# A nanobody against a heavy-metal-associated domain

The surface this nanobody covers consists of a helix, a neighbouring strand and nearby loops on a heavy-metal-associated domain-containing protein from Rhizobacter sp. All structures and binding effects described here come from computation, not experiment.

Target: MITFKVRDMFSSRSAGTIVKSVKALDSGARVRVNMETHSVEIEPSWARPDALREAIGKAGFTPGLAKVSPPKPPFASDVDLSLP

Starting nanobody: QVQLVESGGGLVQAGDSLRLSCAASGRTDSIAIVAWFRQAPGKEREFVAAIDSILESTYYADSVRGRFTISKDNAKNTVNLRMNSLKSEDTAIYYCAATSIFRWDVEPRDDLYAYWGQGTQVTVSS

Structure prediction before any mutation:
């Protein structure tokens, strides 16, 4: 799990641009955004932290230093969270 | 803080259409996903539909797909649920819910939503 603080991510449109830029780099990446904390959490399929940071930067935002952490478990265990 | 207020519920006949609205106020710029849930008497609350503000995608439960349409009105800060071809099985209290957390999959689980409205009753008579 790779986490960036993106303090200039002020809107859902900004978050959408970041998510699209990360997915364009690593289409297998899973992205979580917290709009209250301005955090972008990424589970890459192959992209390294530097490449992810560069993609966010090229999208026009100022990502903080990459924080590498263990993958977070899904809320309420490993239950499948797919839409019905 | 986000406050949600549902409106548009009522009594209708089977086959009719109805439009629910969810008005959001407060820190609405932090809302990532708005969803509708419903609960019929004696049943568990179930997911109906959701719309995300990040990718502008819509999601539907199988039981309503093709009959219900969720949409967002950014000018009014409202999320609307147009319900067509209503059935008696659609009778429930409908709740608007919101979260500030976007995930790669939209979550049908109610425990992932931090903000809830008080609900609006929809009753479909045969």
């Amino acid at each position: 799990m790779i986490t960036f603080k993106v303090r200039d991510m002020f809107s859902s449109r900004s978050a959408g641009t970041i998510v699209k830029s990360v997915k364009a780099l690593d289409s297998g990446a899973r992205v979580r955004v917290n709009m209250e904390t301005h955090s972008v959490e990424i589970e890459p399929s192959w992209a390294r932290p530097d490449a992810l940071r560069e993609a966010i930067g090229k999208a026009g935002f100022t990502p903080g230093l990459a924080k590498v952490s263990p993958p977070k478990p899904p809320f309420a265990s490993d239950v499948d969270l797919s839409l019905p | 803080q986000v406050q949600l207020v549902e409106s548009g519920g009522g009594l209708v006949q089977a086959g009719d259409s109805l439009r629910l609205s969810c008005a959001a106020s407060g820190r609405t710029d932090s809302i990532a996903i708005v969803a509708w849930f419903r609960q019929a008497p004696g049943k568990e609350r179930e997911f109906v539909a959701a719309i995300d503000s990040i990718l502008e995608s819509t999601y539907y439960a199988d039981s309503v797909r093709g009959r219900f349409t969720i949409s967002k009105d950014n000018a009014k800060n409202t999320v609307n649920l147009r319900m067509n071809s209503l059935k008696s099985e659609d009778t429930a209290i409908y709740y608007c819910a919101a979260t500030s957390i976007f995930r790669w999959d939209v979550e049908p689980r109610d425990d992932l939503y931090a903000y809830w409205g008080q609900g609006t009753q929809v009753t479909v008579s045969s």

Numbering is sequential along each chain, with no antibody scheme applied. Initially, the binder's CDR2 rests on the target helix (S12, A15, V19, K20), while CDR3 runs along the target strand (V31 to V33) and the following loop (M35, E36). Each design alters the parent sequence, meaning the best one so far.

## Design 1: F102L + W104F + Y115M

Q: What happens when three CDR3 aromatics change together?

A: Binding is predicted to weaken greatly, and the parent stays. There, binder F102 packs against target V19 and V33, W104 forms a backbone hydrogen bond with target V31, and Y115 hydrogen-bonds to target E36. The variant has no reliable pose, and no single substitution can be blamed.

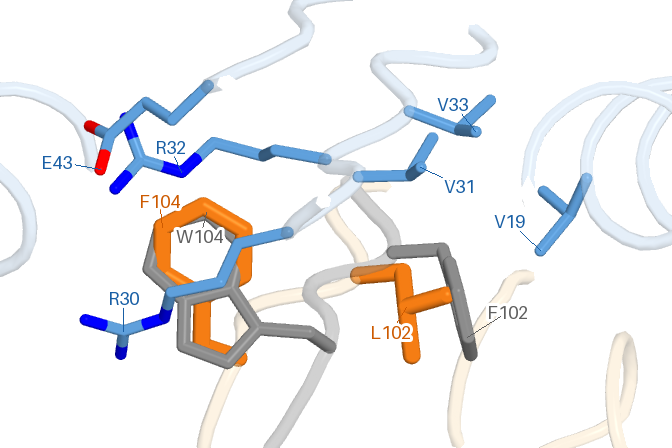
W104F and F102L near target V19, V31 and V33, with old side chains gray, new ones orange and target residues blue. Throughout, dashed lines are the polar contacts of just the one model drawn; the text follows the consensus of the predictions, so the two can differ.

## Design 2: S53P + F102Y

Q: How does a CDR2 proline fare alongside a CDR3 tyrosine?

A: The pair is predicted to be very harmful and is dropped. No dependable pose emerges. Proline may disturb the backbone hydrogen bond between binder S53 and target S12, and tyrosine's hydroxyl may sit poorly against target V19 and V33.

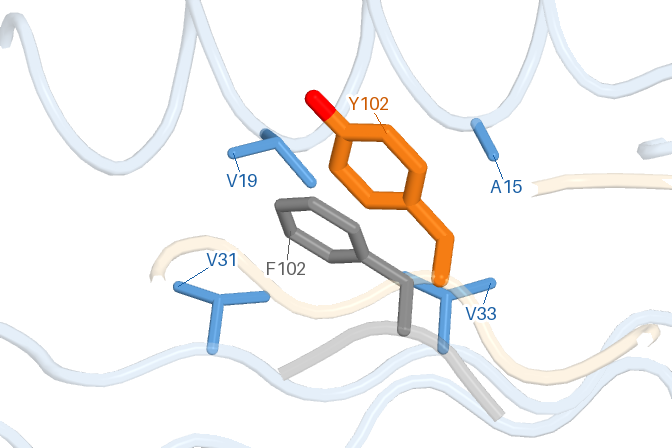
F102Y beside target A15, V19, V31 and V33.

## Design 3: R103D

Q: What does reversing a charge in CDR3 do?

A: R103D is expected to enhance affinity and enters the parent sequence. The binder's arginine lies close to target R32, positive against positive, whereas aspartate forms a salt bridge with it. Turning repulsion into attraction probably outweighs the lost packing between binder F102 and target V33.

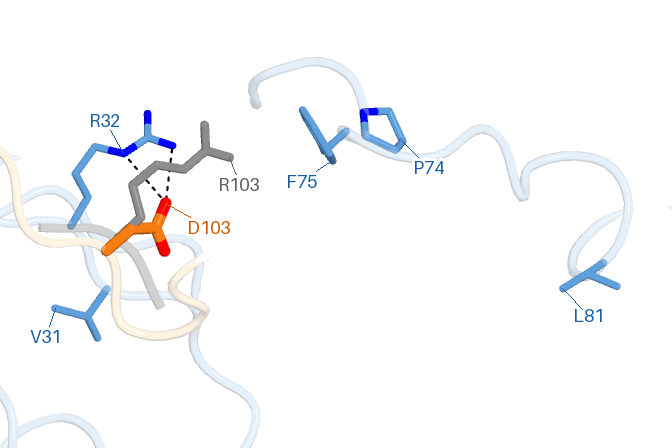
R103D with target V31, R32 and F75.

## Design 4: A32S + I54A + L55G

Q: What follows from a serine in CDR1 and two smaller residues in CDR2?

A: This design underperforms badly in silico and is discarded. In the parent, binder A32 only grazes target M35, but I54 covers target S12, A15 and M35, and L55 lies against target K20. The variant cannot be placed reliably, plausibly because so much hydrophobic surface is gone.

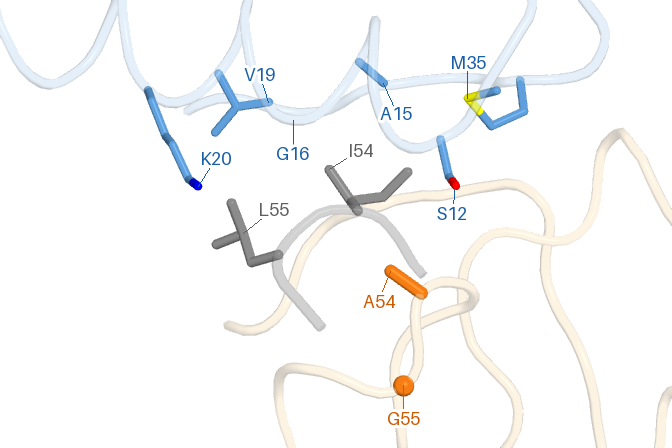
I54A and L55G, laid onto the earlier design's pose, near target S12, A15, K20 and M35.

## Design 5: I54Y + L55W + R109I

Q: What about two CDR2 aromatics and a CDR3 isoleucine?

A: Affinity is expected to fall sharply, so the parent stands. The rings may be too bulky for the spots that binder I54 and L55 occupy on the helix, though R109, which leans on target F75, also changes. Without a trustworthy pose, the cause stays uncertain.

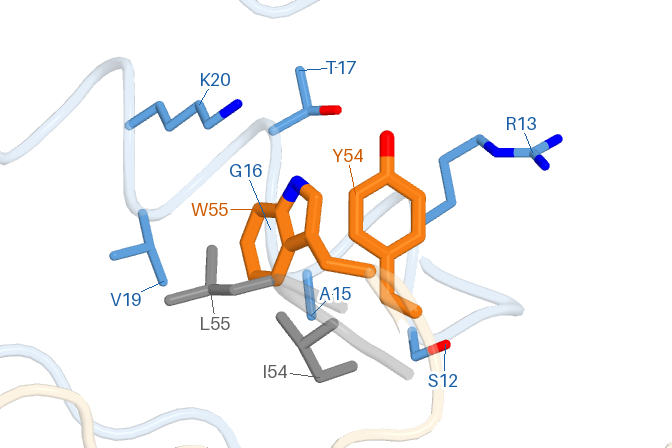
I54Y and L55W near target S12, A15, V19 and K20.

## Design 6: S53V + S100R

Q: How do valine and arginine do in place of two serines?

A: The design is predicted to bind more weakly and is set aside. Binder R100 keeps serine's backbone bond to target M35 and adds a salt bridge with target E36. V53 trades a hydrogen bond to target S12 for packing, and the pose shifts. A new salt bridge does not guarantee a better design.

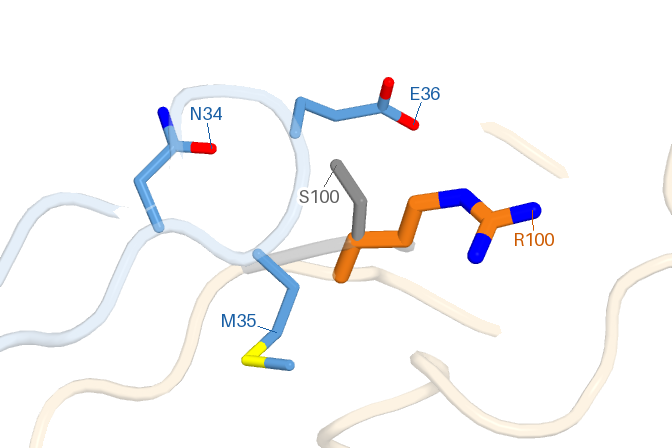
S100R beside target N34, M35 and E36.

## Design 7: E107I

Q: What if a CDR3 glutamate becomes hydrophobic?

A: E107I is predicted to be helpful and is carried forward. The glutamate only brushes target F75, and isoleucine has no lasting contact, so the effect may be indirect. Binder D103 gains a salt bridge with target R30 and packing on target R32, although F102 leaves target V19 and W104 loses its bond to target V31.

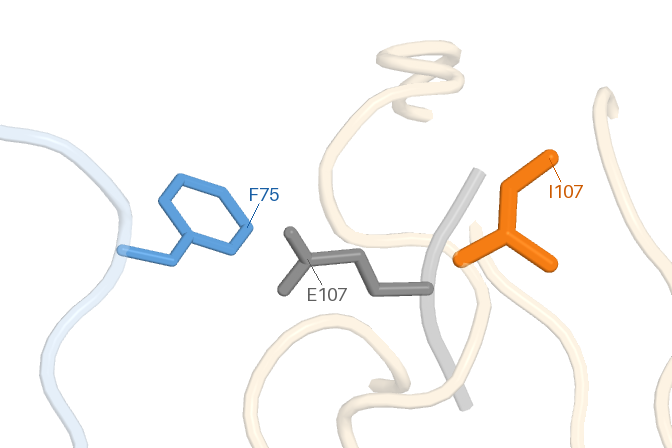
E107I near target F75.

## Design 8: S30T + D105N

Q: How do two conservative substitutions fare?

A: They are predicted to be harmless but bring no gain, so the parent is retained. Binder T30 packs against target E36, which serine hardly reaches, while N105 gives up aspartate's salt bridge with target R30. The effects may cancel, or both may be small.

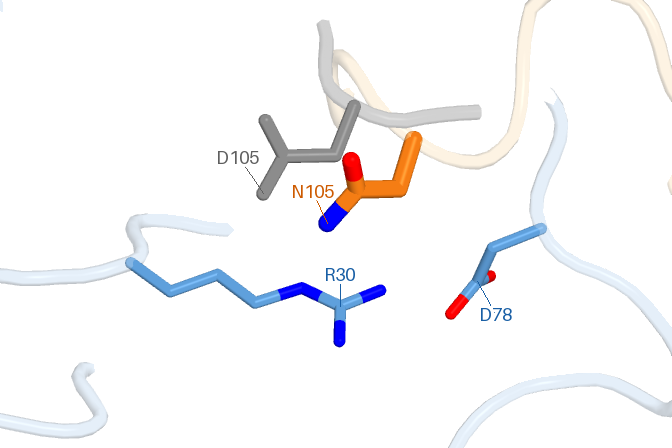
D105N with target R30 and D78.

## Design 9: S30A + L55F + L112V

Q: What comes of one substitution in each CDR?

A: Together they are predicted to weaken binding and are not kept. Binder A30 remains peripheral, F55 rests on target V19 where leucine meets K20, and V112 loses leucine's contact with target F75. In the shifted pose, binder I54 leaves target M35 and D103 loses its bridge to target R30, any of which could contribute.

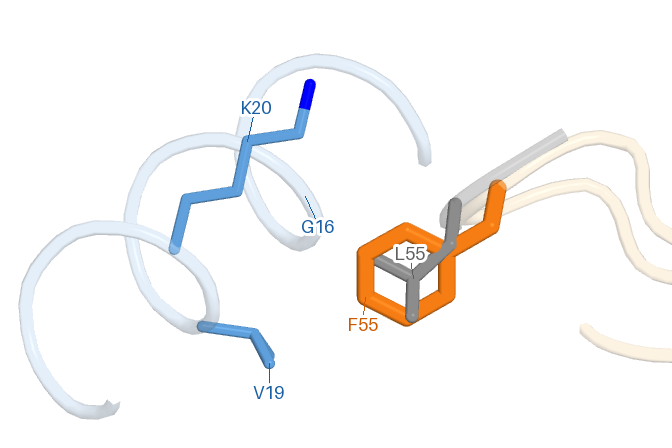
L55F near target G16, V19 and K20.

## Design 10: S100V + V106G

Q: What happens when CDR3 gains one valine and loses another?

A: This design outperforms in silico and becomes the parent. Like serine, binder V100 bonds to the backbone of target M35 and packs against E36. G106 gives up valine's contact with target F75, perhaps letting the loop resettle.

The pose moves: binder F102 regains target V19 and V33, and W104 regains its bond to target V31. Two polar links break, binder D103 to target R30 and binder Y115 to target E36. Neither substitution can be credited alone.

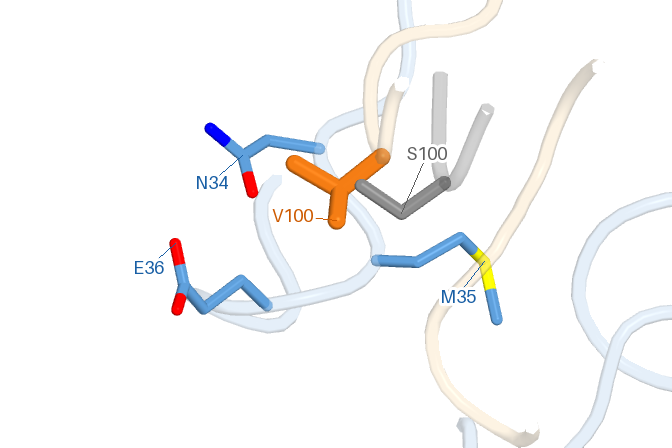
S100V beside target N34, M35 and E36.

## Design 11: I31L + I101K + F102L

Q: How does the binder respond to two leucines and a lysine?

A: The trio is expected to reduce affinity and is rejected. Binder L31 gains a backbone hydrogen bond to target S12, and K101 adds target N34 to its F75 contact. However, L102 holds target V33 without reaching V19, and the shifted pose separates binder L55 from target K20. Poorer contact with the helix may outweigh the additions.

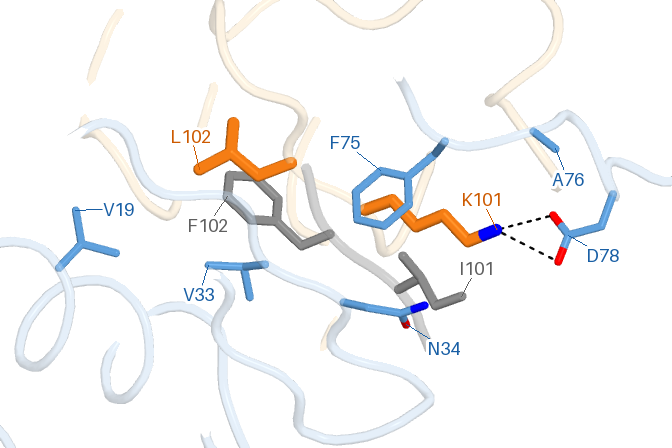
F102L and I101K with target V19, V33, N34 and F75.

## Design 12: F102L + D105E

Q: What does leucine at 102 do alongside a longer acid at 105?

A: The design is predicted to bind far more weakly, leaving the parent in place. Binder E105, like aspartate in this parent, scarcely meets target R30. L102 keeps the backbone bond to target V33 but packs against neither valine. As the pose shifts, binder L55 and W104 lose their helix contacts.

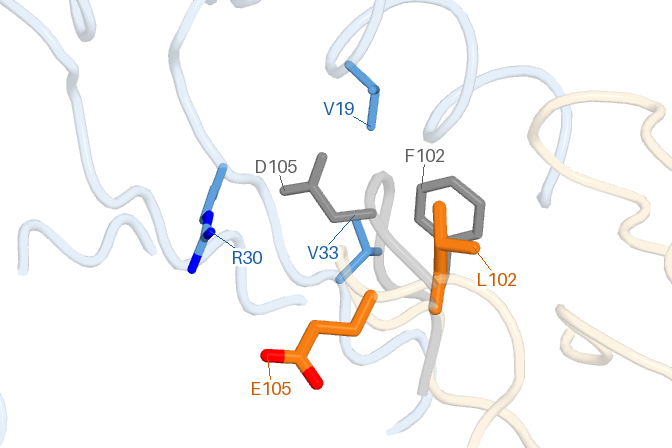
F102L and D105E with target V19, R30 and V33.

## Design 13: I54V + I107E + L112E

Q: What is the effect of a CDR2 valine and two CDR3 glutamates?

A: The combination underperforms in silico and is not adopted. Binder V54 keeps target S12 and A15 but loses M35, and E107 makes no stable contact. E112 exchanges packing on target F75 for a salt bridge with target R32, while binder F102 slips off target V33 in the altered pose. The lost packing may cost more than the bridge returns.

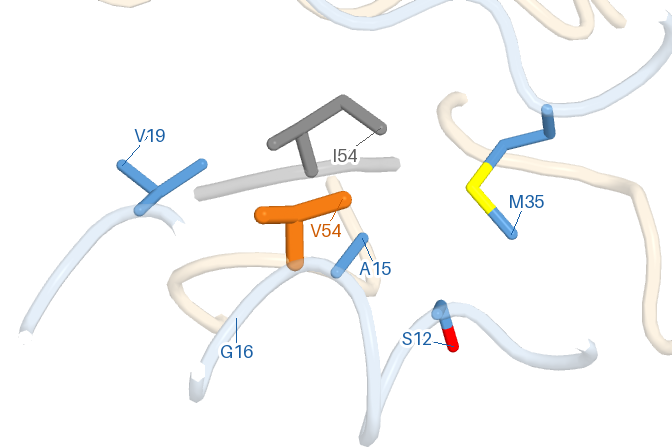
I54V near target S12, A15 and M35.

## Design 14: F102L

Q: What does this substitution do alone?

A: F102L is predicted to be very harmful, so phenylalanine stays. The backbone bond to target V33 survives, but side-chain packing on target V19 and V33 disappears. The pose shifts, pulling binder L55 off target K20 and W104 off target V19. The ring probably spans helix and strand in a way leucine cannot.

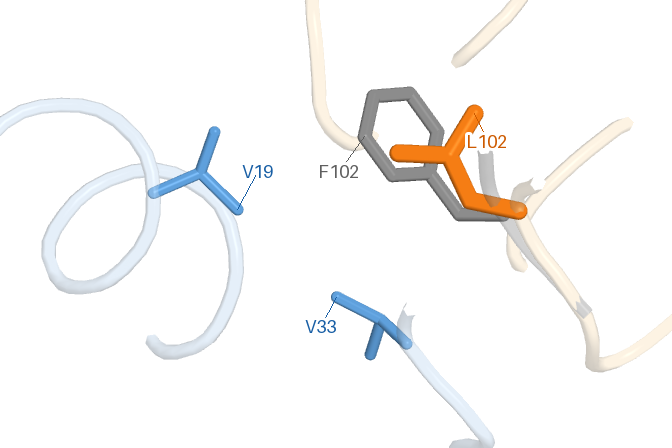
F102L beside target V19 and V33.

## Design 15: D29S + F102I

Q: How does isoleucine at 102 fare with a CDR1 serine?

A: A large loss of affinity is predicted, with no credible pose, and the parent remains. Binder D29 has only a glancing contact with target M35, so removing F102's ring from the target's two valines is the likelier cause.

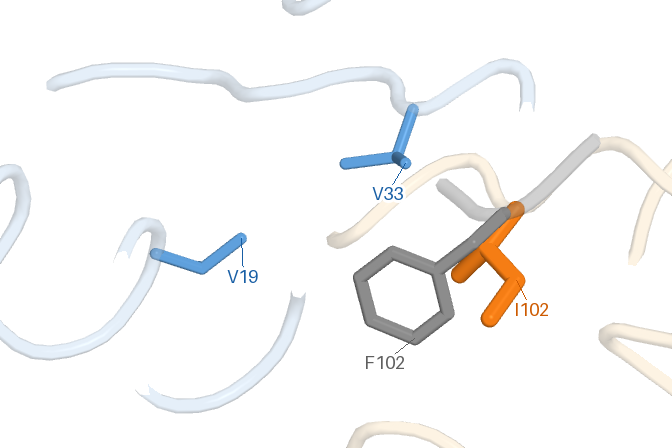
F102I beside target V19 and V33.

## Design 16: L55F + V100I

Q: What happens when two hydrophobic side chains grow?

A: The pair is expected to reduce affinity markedly and is dropped. Binder F55 adds target G16 and V19 to leucine's K20 contact, I100 keeps valine's contacts with target M35 and E36, and I54 loses target M35. These contacts do not explain so large a decline.

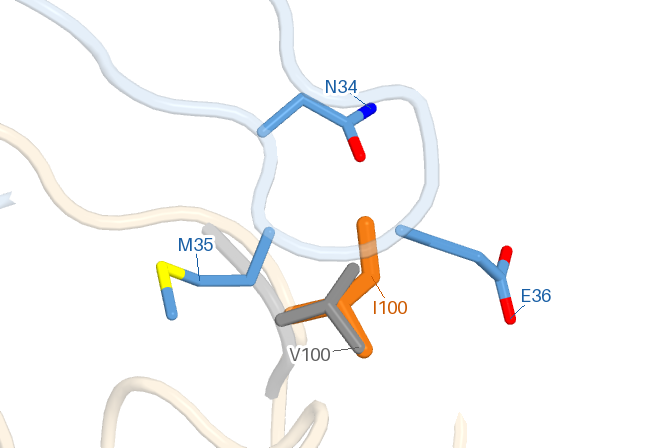
V100I beside target N34, M35 and E36.

## Design 17: S53D + W104T + D110A

Q: What results from swapping in aspartate, threonine and alanine?

A: The three are predicted to strengthen binding and join the parent sequence. Binder T104 loses tryptophan's packing on target V19 and K23, but keeps the backbone bond to target V31 and adds packing and a second hydrogen bond there. Threonine's branched, hydroxyl-bearing side chain suits a strand edge.

Binder I54 and L55 now reach target V19, though I54 leaves M35. Position 53 still only skims target S12, and 110 has no persistent contact. W104T is thus a plausible but unproven driver.

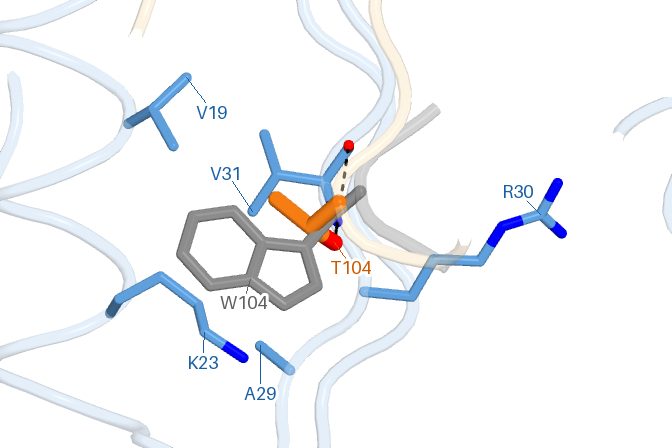
W104T with target V19, K23 and V31.

## Design 18: I54T + D105K

Q: How do a CDR2 threonine and a CDR3 lysine perform?

A: They are predicted to be harmful and are left out. Binder T54 retains target A15 but loses S12 and V19. K105 still lies against target R30, with like charges replacing aspartate's salt bridge. Either change could account for the result.

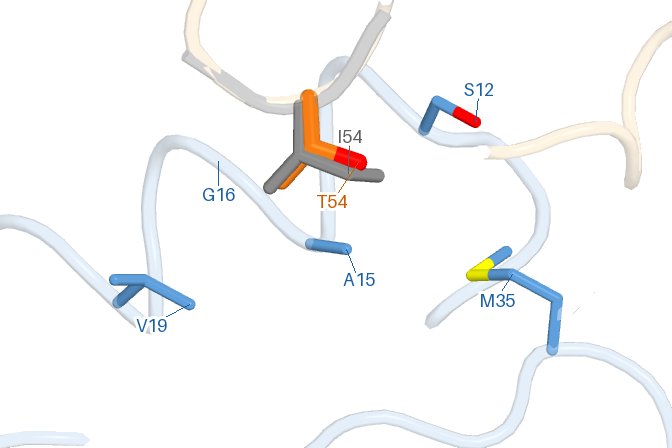
I54T near target S12, A15 and V19.

## Design 19: D53H

Q: What does histidine do in place of this CDR2 aspartate?

A: D53H is predicted to leave binding about the same, and the parent is kept. Both side chains make only faint contact with target S12, suggesting that the negative charge here matters little.

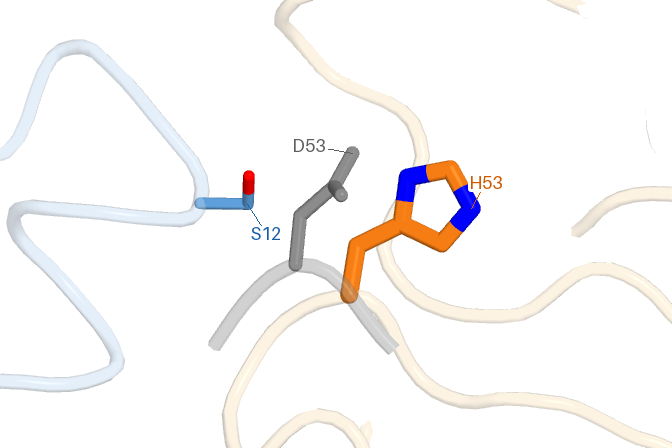
D53H near target S12.

## The overall best design

Design 17 carries S53D + S100V + R103D + W104T + V106G + E107I + D110A. It is predicted to bind far more tightly than the starting nanobody, with a confidently modelled interface.

Final nanobody: QVQLVESGGGLVQAGDSLRLSCAASGRTDSIAIVAWFRQAPGKEREFVAAIDDILESTYYADSVRGRFTISKDNAKNTVNLRMNSLKSEDTAIYYCAATVIFDTDGIPRADLYAYWGQGTQVTVSS

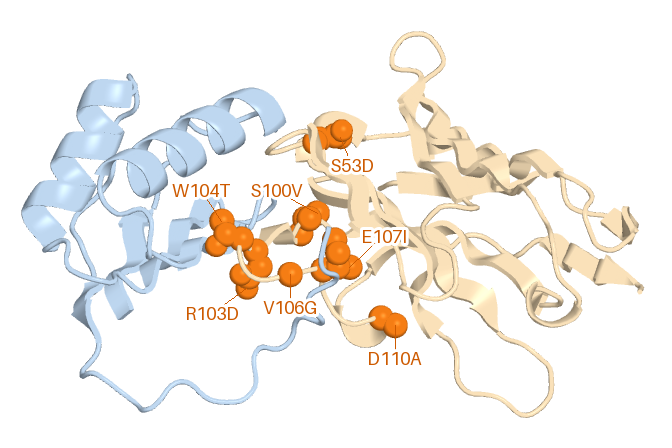
The final complex, with the target pale blue, the binder pale orange and side chains that differ from the start as orange spheres.

## What this target wants from a binder

The predictions favor a CDR3 that pairs with the target backbone, through binder V100, F102 and T104 bonding to target M35, V33 and V31. Position 102 prefers phenylalanine against target V19, while valine at 100 and threonine at 104 each arrive in an improved combination. Binder 103 should be acidic to meet target R30 and R32. Aspartate at 105 also pairs with R30, though a design with asparagine there does about as well.

On the helix, the predictions favor medium-sized aliphatic side chains, with binder I54 and L55 covering target S12, A15, V19 and K20. Isoleucine is preferred to glutamate at binder 107. In the final model, I107 and R109 form backbone bonds with target D80 and D78, and L112 packs against target D78.

The clearest things to avoid are leucine at 102 and arginine at 103. Every design that replaces F102, I54 or L55 fares worse in silico, although only F102L is tested alone. Extra contacts or salt bridges are a poor guide when they come at the expense of packing on the helix and strand.